# Fitting a nanobody to a response regulator domain

A tyrosine on a helix, next to a proline and near a pair of leucines, marks the site studied here. The target is a bacterial response regulatory domain-containing protein, possibly just one domain of it, and the binder is a nanobody. Every structure and every effect on binding described here is computed, not measured.

Target sequence: MRKVLIIDDEPYILLMLKKMLEKAGYEVDLASNGKEGLDLFGKNAADLVITDIIMPDKEGLEIILEMKKQRPDLKIIAISGGGRISPESYLECATHFGASRVFQKPFKQKELVSAVNELIAQ

Starting nanobody: EVQLVESGGGLVQTGGSLRLSCTASGSGANLDNMGWYRQVPGTQYELVAGIFLGGKIKYEDSVKGRFTISRDNAKNTLYLQMNSLKPEDTGMYYCAGLGARVMRASWGQGTQVTVSS

The predicted pose of the binder on its target:
């Protein structure tokens, strides 16, 4: 079974994404911050990571960089939490730090699950 | 493992009230983050209301002022008081919870709420 790691500091996002991805047939690990996320990533290899890039202390972009350094082929979906990030910033994040897809909150859940399916199939 | 069981759903007329209950049982039943989600089949899940770590409460905008979330920690029970119900409140209501120390998520099987016009 393919495994997805989700890193987000908002519990309701974690609950929702876990439900959706388990329904789609994935095993899901959850982390509420970057430190927990990196710890889980080191212990349990994930096939894909979904991470919020706007968390306290801007850890999301650094987490992407660190994970891609360890596993250059890792697929990462970055989620951006609203109003302070422009479309150019999304492209910059995807290009510079190696995110495979970027979603802005609020996002359509069906589109997120489709992106996970597509990226894992590669 | 934590089991969440919802109750209190039913059929009610527009303007009516319902009170949903969600009882947690099993190992780790004291979940730090709990909330109510709703779904009309074929649509996405929507957070209706939640009580989160630190006592933070969040409501969806369309229910604010009409719904009240509360919990009784001694009974491991989460409540949703739904007043001034509207047809658009119709859906399957799920209780869900997430521990802060151990990141275990639990979802109930849901209770149906139907609001007739």
């Amino acid at each position: 079974m393919r495994k997805v790691l989700i890193i987000d500091d908002e519990p309701y996002i974690l609950l929702m994404l876990k439900k959706m991805l388990e329904k789609a047939g994935y095993e899901v690990d959850l982390a509420s911050n970057g430190k927990e996320g990196l710890d889980l990533f080191g212990k349990n290899a994930a096939d894909l990571v979904i991470t919020d890039i706007i968390m306290p202390d801007k850890e999301g972009l650094e987490i992407i960089l660190e994970m891609k350094k360890q596993r250059p082929d890792l697929k990462i979906i970055a989620i951006s939490g609203g109003g302070r990030i422009s479309p150019e910033s999304y492209l910059e994040c995807a290009t510079h730090f190696g995110a495979s897809r970027v979603f802005q909150k609020p996002f359509k859940q069906k589109e997120l699950v489709s992106a996970v399916n597509e990226l894992i199939a590669q | 493992e934590v089991q969440l069981v919802e109750s209190g759903g039913g059929l009610v007329q527009t303007g009516g009230s319902l009170r949903l209950s969600c009882t947690a049982s099993g190992s780790g039943a004291n979940l730090d983050n709990m909330g109510w989600y709703r779904q009309v089949p074929g649509t996405q899940y929507e957070l209706v209301a939640g009580i989160f770590l630190g006592g933070k409460i969040k409501y969806e905008d369309s229910v604010k002022g009409r719904f009240t979330i509360s919990r009784d920690n001694a009974k491991n029970t989460l409540y949703l008081q739904m007043n001034s119900l509207k047809p658009e409140d119709t859906g399957m209501y799920y209780c869900a919870g997430l521990g802060a120390r151990v990141m275990r998520a639990s979802w109930g099987q849901g209770t149906q709420v139907t609001v007739s016009s």

Numbering runs sequentially along each chain, not by an antibody scheme. Each step makes one substitution in the incumbent, the best design so far, and is judged against it.

In the starting model, the nanobody's Leu47, Phe52 and Lys58 gather around the target's Tyr12. Its Tyr37, Ala96, Leu98 and Trp107 cover the target's Leu15.

## Step 1

In CDR3, the nanobody's Ala105 rests against the target's Lys18. Does changing alanine 105 to proline improve affinity?

Prediction: No, affinity drops sharply. The variant has no reliable placement on the target. Proline restricts the backbone and lacks an amide hydrogen, which may distort this end of the loop.

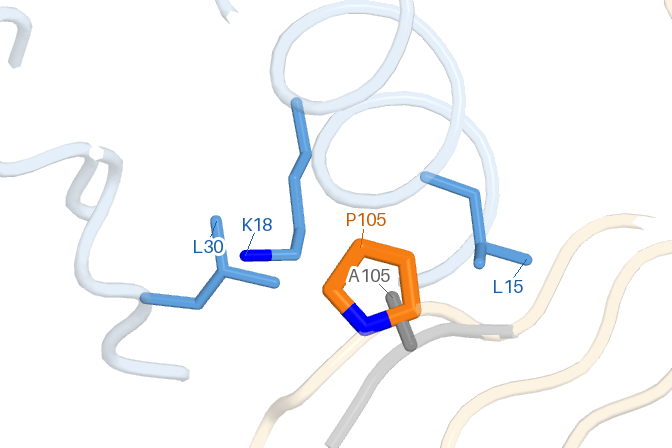
Alanine 105 to proline, overlaid on the earlier pose, with the old side chain gray, the new one orange and target Leu15, Lys18 and Leu30 blue. Dashes in these pictures mark polar contacts in a single prediction; only those that persist from model to model count as bonds in the text.

## Step 2

Leu98, also in CDR3, nestles against the target's Pro11, Leu14 and Leu15. Would changing leucine 98 to methionine cost the nanobody grip?

Prediction: No, its grip stays about the same. Methionine reaches all three residues, probably because it is similarly sized and nonpolar. The starting design remains the incumbent.

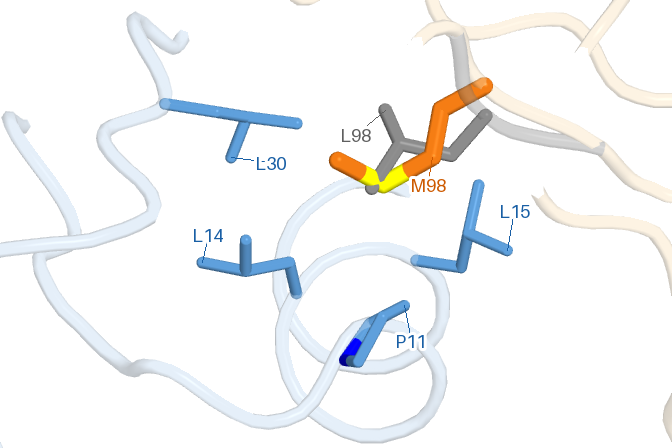
Leucine 98 to methionine, with target Pro11, Leu14, Leu15 and Leu30.

## Step 3

Leu98 sits on that same nonpolar trio. Which way does binding move on changing leucine 98 to arginine?

Prediction: Downward, and steeply. No convincing complex emerges. A charged group probably gains too little from this greasy patch to pay for shedding its water.

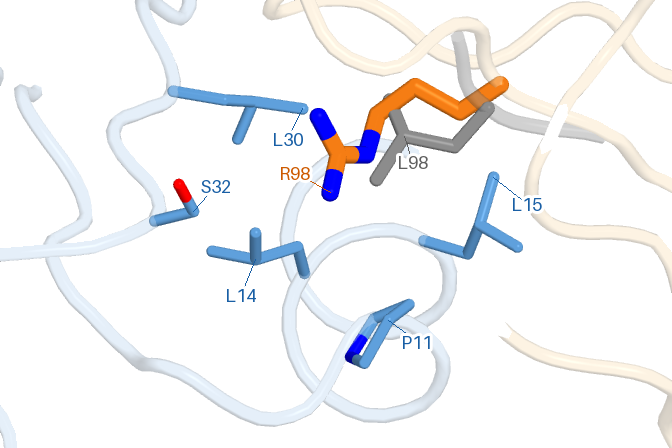
Leucine 98 to arginine, overlaid on the earlier pose, with target Pro11, Leu14 and Leu15.

## Step 4

In CDR2, Lys58 lies against the target's Tyr12. How does changing lysine 58 to tryptophan affect recognition?

Prediction: Recognition suffers badly, and the binding position becomes uncertain. Aromatic rings can stack, but with the nanobody's Leu47 and Phe52 already around this tyrosine, there may be no room for a rigid double ring.

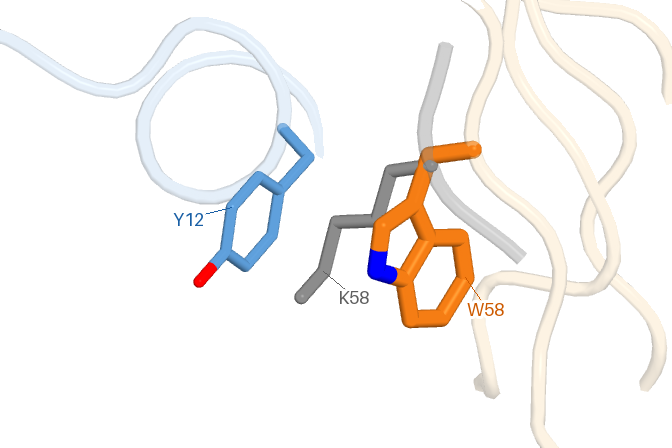
Lysine 58 to tryptophan, with target Tyr12.

## Step 5

Would changing leucine 98 to lysine, where it meets the target's Pro11, Leu14 and Leu15, tighten or loosen the grip?

Prediction: Loosen it greatly. As with arginine, no dependable arrangement is found. Lysine is about as slender as methionine, so charge is a likelier cause than size.

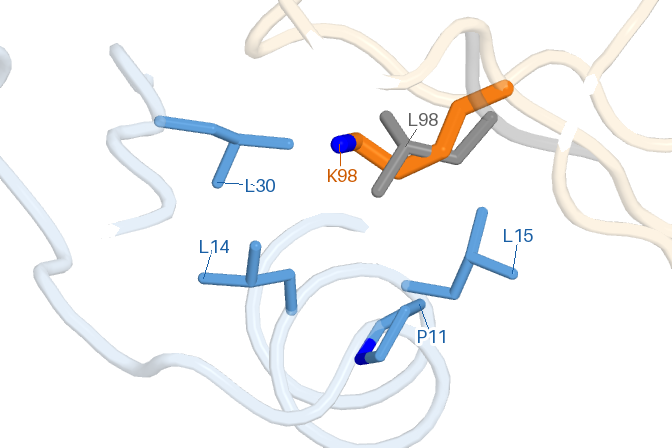
Leucine 98 to lysine, overlaid on the earlier pose, with target Pro11, Leu14 and Leu15.

## Step 6

Gly97 in CDR3 only grazes the target's Leu15. Does changing glycine 97 to isoleucine improve affinity?

Prediction: No, affinity falls a long way, and the nanobody finds no settled position. A branched side chain may crowd the loop, displacing its neighbours Ala96 and Leu98 from the target.

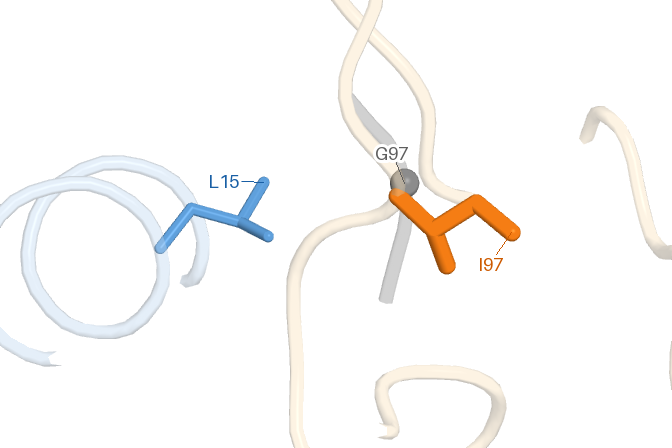
Glycine 97 to isoleucine, overlaid on the earlier pose, with target Leu15.

## Step 7

Would changing glycine 97 to serine, at that same faint contact with the target's Leu15, weaken the grip?

Prediction: No, the grip is much the same. Serine also just brushes Leu15 and seems small enough to fit. The nanobody's Tyr37 and Tyr45 gain contacts with target Met16 and Met20 respectively, while Tyr37 and Trp107 lose their hydrogen bonds to the target backbone. The incumbent keeps Gly97.

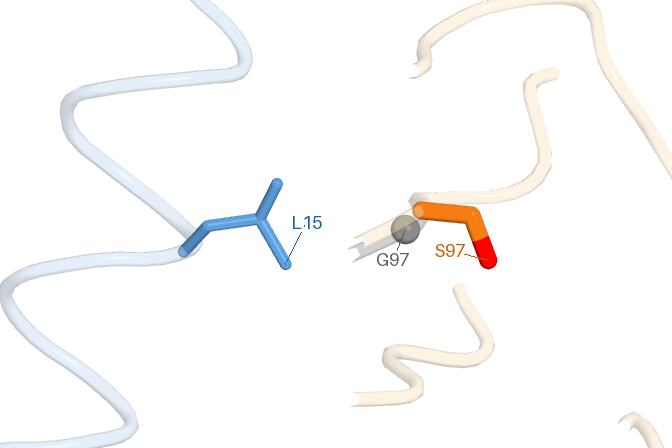
Glycine 97 to serine, with target Leu15.

## Step 8

Leu98 spans the target's Pro11, Leu14 and Leu15. In which direction does changing leucine 98 to tyrosine take binding?

Prediction: Downward, by a wide margin. The model cannot place this variant with confidence. A broad, flat ring may fit the patch less well than a compact aliphatic chain.

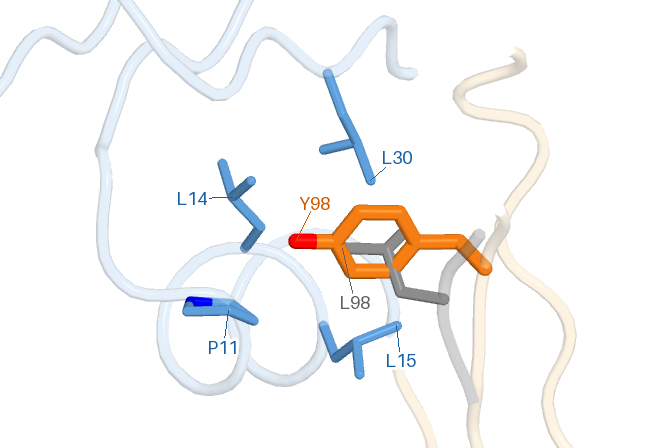
Leucine 98 to tyrosine, with target Pro11, Leu14, Leu15 and Leu30.

## Step 9

Met103 in CDR3 leans on the target's Leu30 and Ser32. What does changing methionine 103 to arginine do to recognition?

Prediction: Recognition improves, and Arg103 joins the incumbent. It gives up both contacts and only skims the target's Glu36. The nanobody's Tyr37 and Tyr45 now touch target Met16, while Tyr37 loses its hydrogen bond to the backbone of target Tyr12. A polar residue may suit this edge near an acidic side chain, but no firm salt bridge appears.

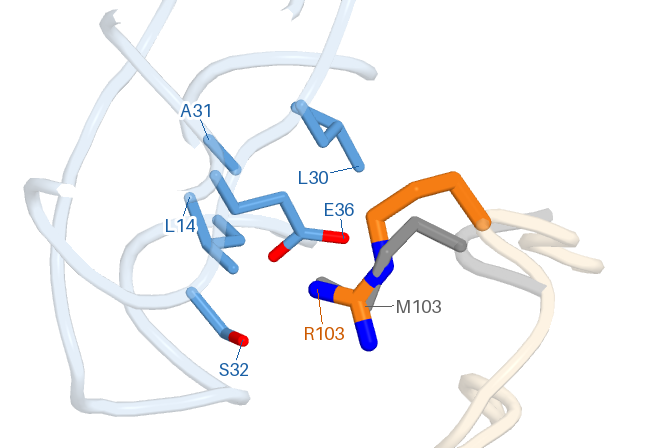
Methionine 103 to arginine, with target Leu30, Ser32 and Glu36.

## Step 10

Ala100 in CDR3 makes no lasting contact with the target. Would changing alanine 100 to histidine tighten or loosen the grip?

Prediction: Loosen it. Histidine also stays clear of the target, so contacts do not explain the loss. A change in loop shape is one possibility.

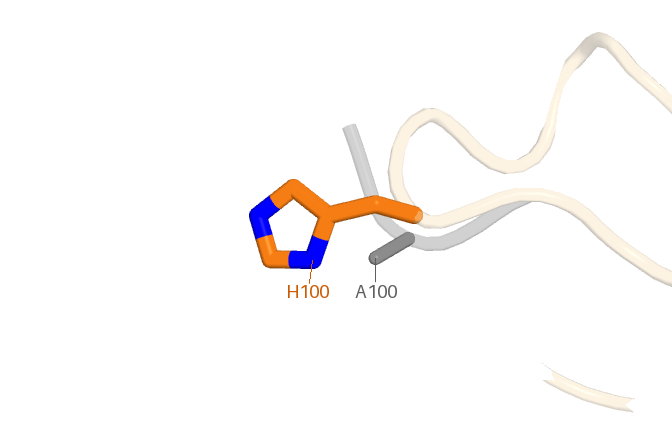
Alanine 100 to histidine, with no target residue near enough to show.

## Step 11

In CDR1, Asn33 sits against the target's Pro11. Is affinity improved by changing asparagine 33 to serine?

Prediction: No, affinity drops heavily, and no trustworthy binding arrangement remains. Asparagine's amide may provide a fit against the proline, or support for nearby loops, that a hydroxyl cannot.

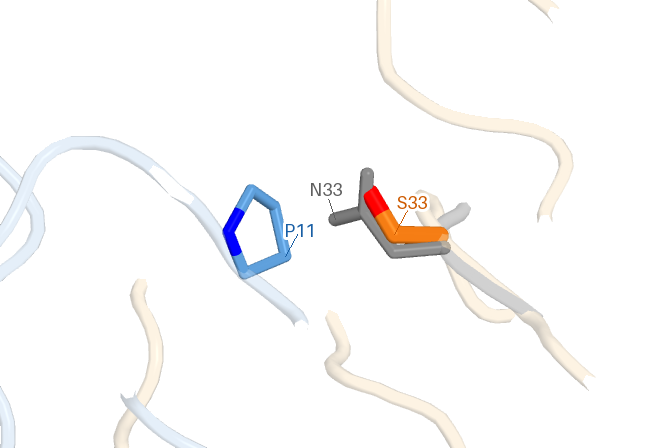
Asparagine 33 to serine, with target Pro11.

## Step 12

Gly35, at the end of CDR1, has no persistent contact with the target. Would the nanobody lose grip on changing glycine 35 to alanine?

Prediction: No, its grip tightens, and the incumbent now carries Ala35 along with Arg103. The alanine does not engage the target either. However, the nanobody's Tyr37 regains its hydrogen bond to the backbone of target Tyr12, while Tyr37 and Tyr45 leave target Met16. The added methyl group may steady the binding face from within.

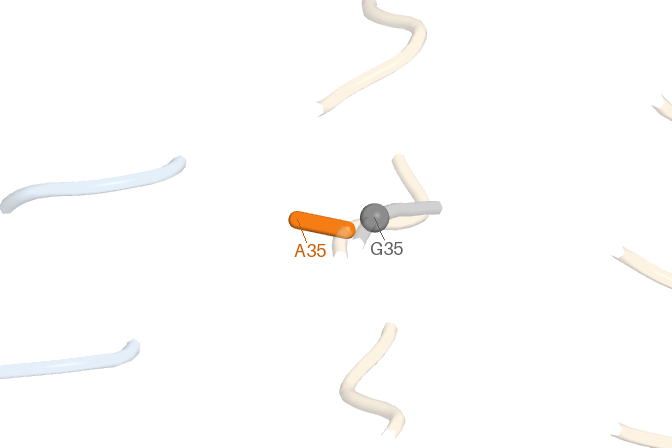
Glycine 35 to alanine, with no target residue near enough to show.

## Step 13

In the new incumbent, Arg103 has no consistent target contact. Which way does changing arginine 103 to isoleucine shift binding?

Prediction: Downward: binding deteriorates. Isoleucine makes no lasting contact either, leaving no direct explanation. Together with the methionine comparison, this suggests a preference for polar side chains here.

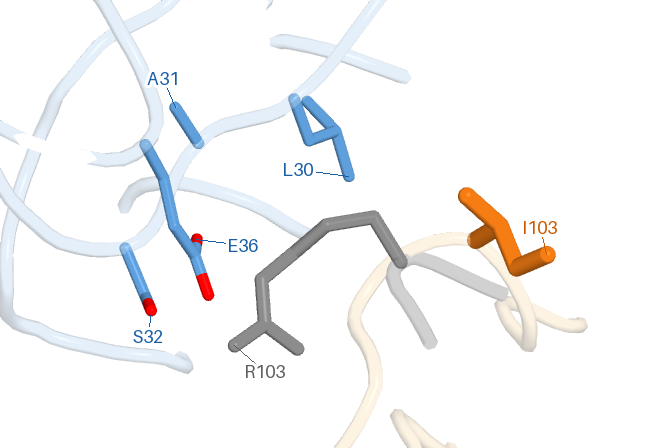
Arginine 103 to isoleucine, with target Leu30, Ala31, Ser32 and Glu36.

## Step 14

Leu98 still touches the target's Pro11, Leu14 and Leu15. With Ala35 and Arg103 present, how does changing leucine 98 to tyrosine affect recognition?

Prediction: Recognition suffers, though less severely than in step 8. The variant now has a defined position, with tyrosine meeting Pro11 and Leu15 but missing Leu14. The ring apparently cannot follow the whole patch.

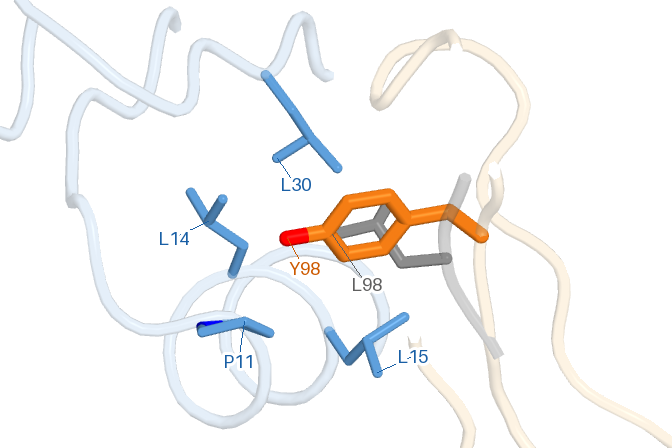
Leucine 98 to tyrosine in the updated design, with target Pro11, Leu14, Leu15 and Leu30.

## Step 15

Gly97 remains in glancing contact with the target's Leu15. Would changing glycine 97 to leucine tighten or loosen the grip?

Prediction: Loosen it drastically, leaving no credible docked structure. Leucine branches farther from the backbone than isoleucine yet fares similarly, which points to overall bulk.

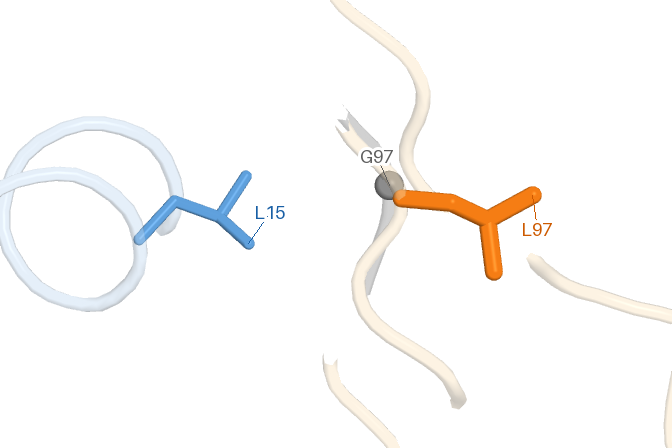
Glycine 97 to leucine, overlaid on the earlier pose, with target Leu15.

## Step 16

Does changing leucine 98 to phenylalanine, against the target's Pro11, Leu14 and Leu15, raise affinity?

Prediction: No, affinity drops. Like tyrosine, phenylalanine keeps Pro11 and Leu15 and loses Leu14. Since it has no hydroxyl, the ring's shape is the likely shared problem.

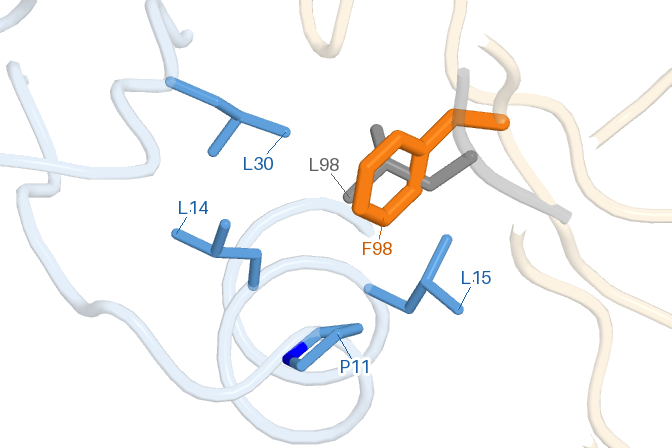
Leucine 98 to phenylalanine, with target Pro11, Leu14, Leu15 and Leu30.

## Step 17

Arg103 holds no target residue steadily. Would changing arginine 103 to histidine cost any grip?

Prediction: No, the grip is essentially unchanged. Histidine also lacks a steady partner, although the nanobody's Val102 now meets the target's Ala31. Histidine is polar but usually uncharged, so a full positive charge seems unnecessary. The incumbent retains Arg103.

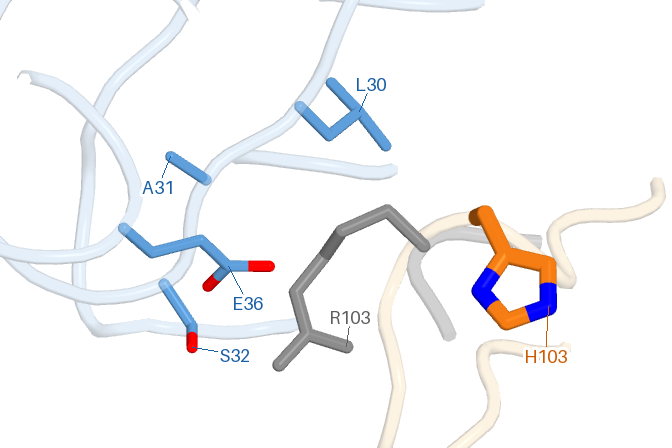
Arginine 103 to histidine, with target Leu30, Ala31, Ser32 and Glu36.

## Step 18

Gly97 lies just within reach of the target's Leu15. Where does binding go on changing glycine 97 to glutamine?

Prediction: Far downward, with the nanobody's placement left unresolved. Polar and nonpolar side chains of this size fare alike while serine is tolerated, so space is probably the limit.

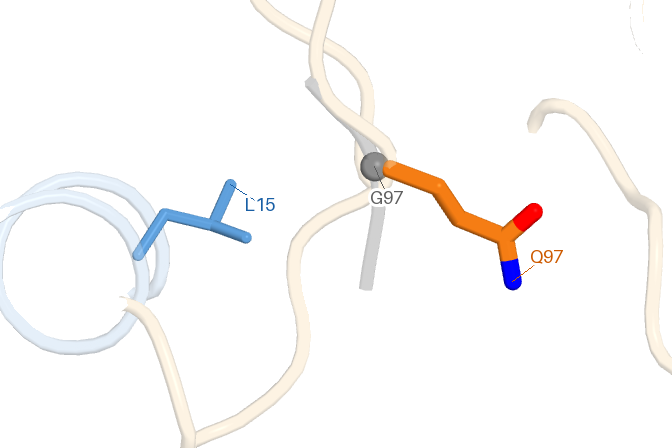
Glycine 97 to glutamine, overlaid on the earlier pose, with target Leu15.

## Step 19

Asn33 still adjoins the target's Pro11. What is the effect on recognition of changing asparagine 33 to threonine?

Prediction: Recognition suffers greatly. Threonine still touches Pro11, so that contact alone does not account for the result. As with serine, something particular to asparagine's shape or amide appears to be missing.

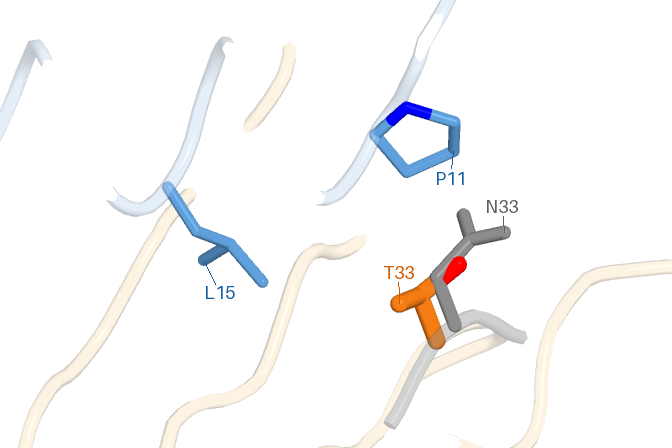
Asparagine 33 to threonine, with target Pro11 and Leu15.

## The resulting design

The best design is the one from step 12, combining methionine 103 to arginine with glycine 35 to alanine. It is predicted to bind far better than the starting nanobody, although its modelled interface is only moderately confident. Neither new residue holds a steady contact with the target.

Final nanobody: EVQLVESGGGLVQTGGSLRLSCTASGSGANLDNMAWYRQVPGTQYELVAGIFLGGKIKYEDSVKGRFTISRDNAKNTLYLQMNSLKPEDTGMYYCAGLGARVRRASWGQGTQVTVSS

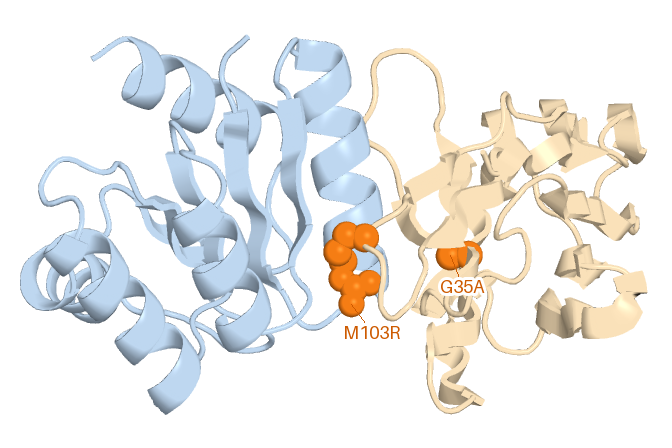
The whole final complex, with the target pale blue, the nanobody pale orange and the side chains that differ from the start as orange spheres.

## What the target wants

The predictions favor a close fit around the target's Pro11, Tyr12, Leu14 and Leu15. Nanobody position 98 needs a medium-sized aliphatic side chain, leucine or methionine, and does poorly with charges or aromatic rings. Asn33 is preferred to serine or threonine beside Pro11, and Lys58 to tryptophan beside Tyr12.

Other modelled contacts go untested by substitution. The nanobody's Tyr37 and Trp107 hydrogen-bond to the backbone of target Tyr12 and Leu15 respectively. Its Leu47 and Phe52 flank Tyr12, and Ala96 meets Leu15. Its Gln44 and Tyr45 both hydrogen-bond to target Gln109, with Tyr45 also bonding to target Lys23.

Around this core of the interface, the predictions favor glycine or serine at nanobody position 97, alanine at 35 and a polar residue such as arginine or histidine at 103. They argue against bulk at 97, histidine at 100 and proline at 105.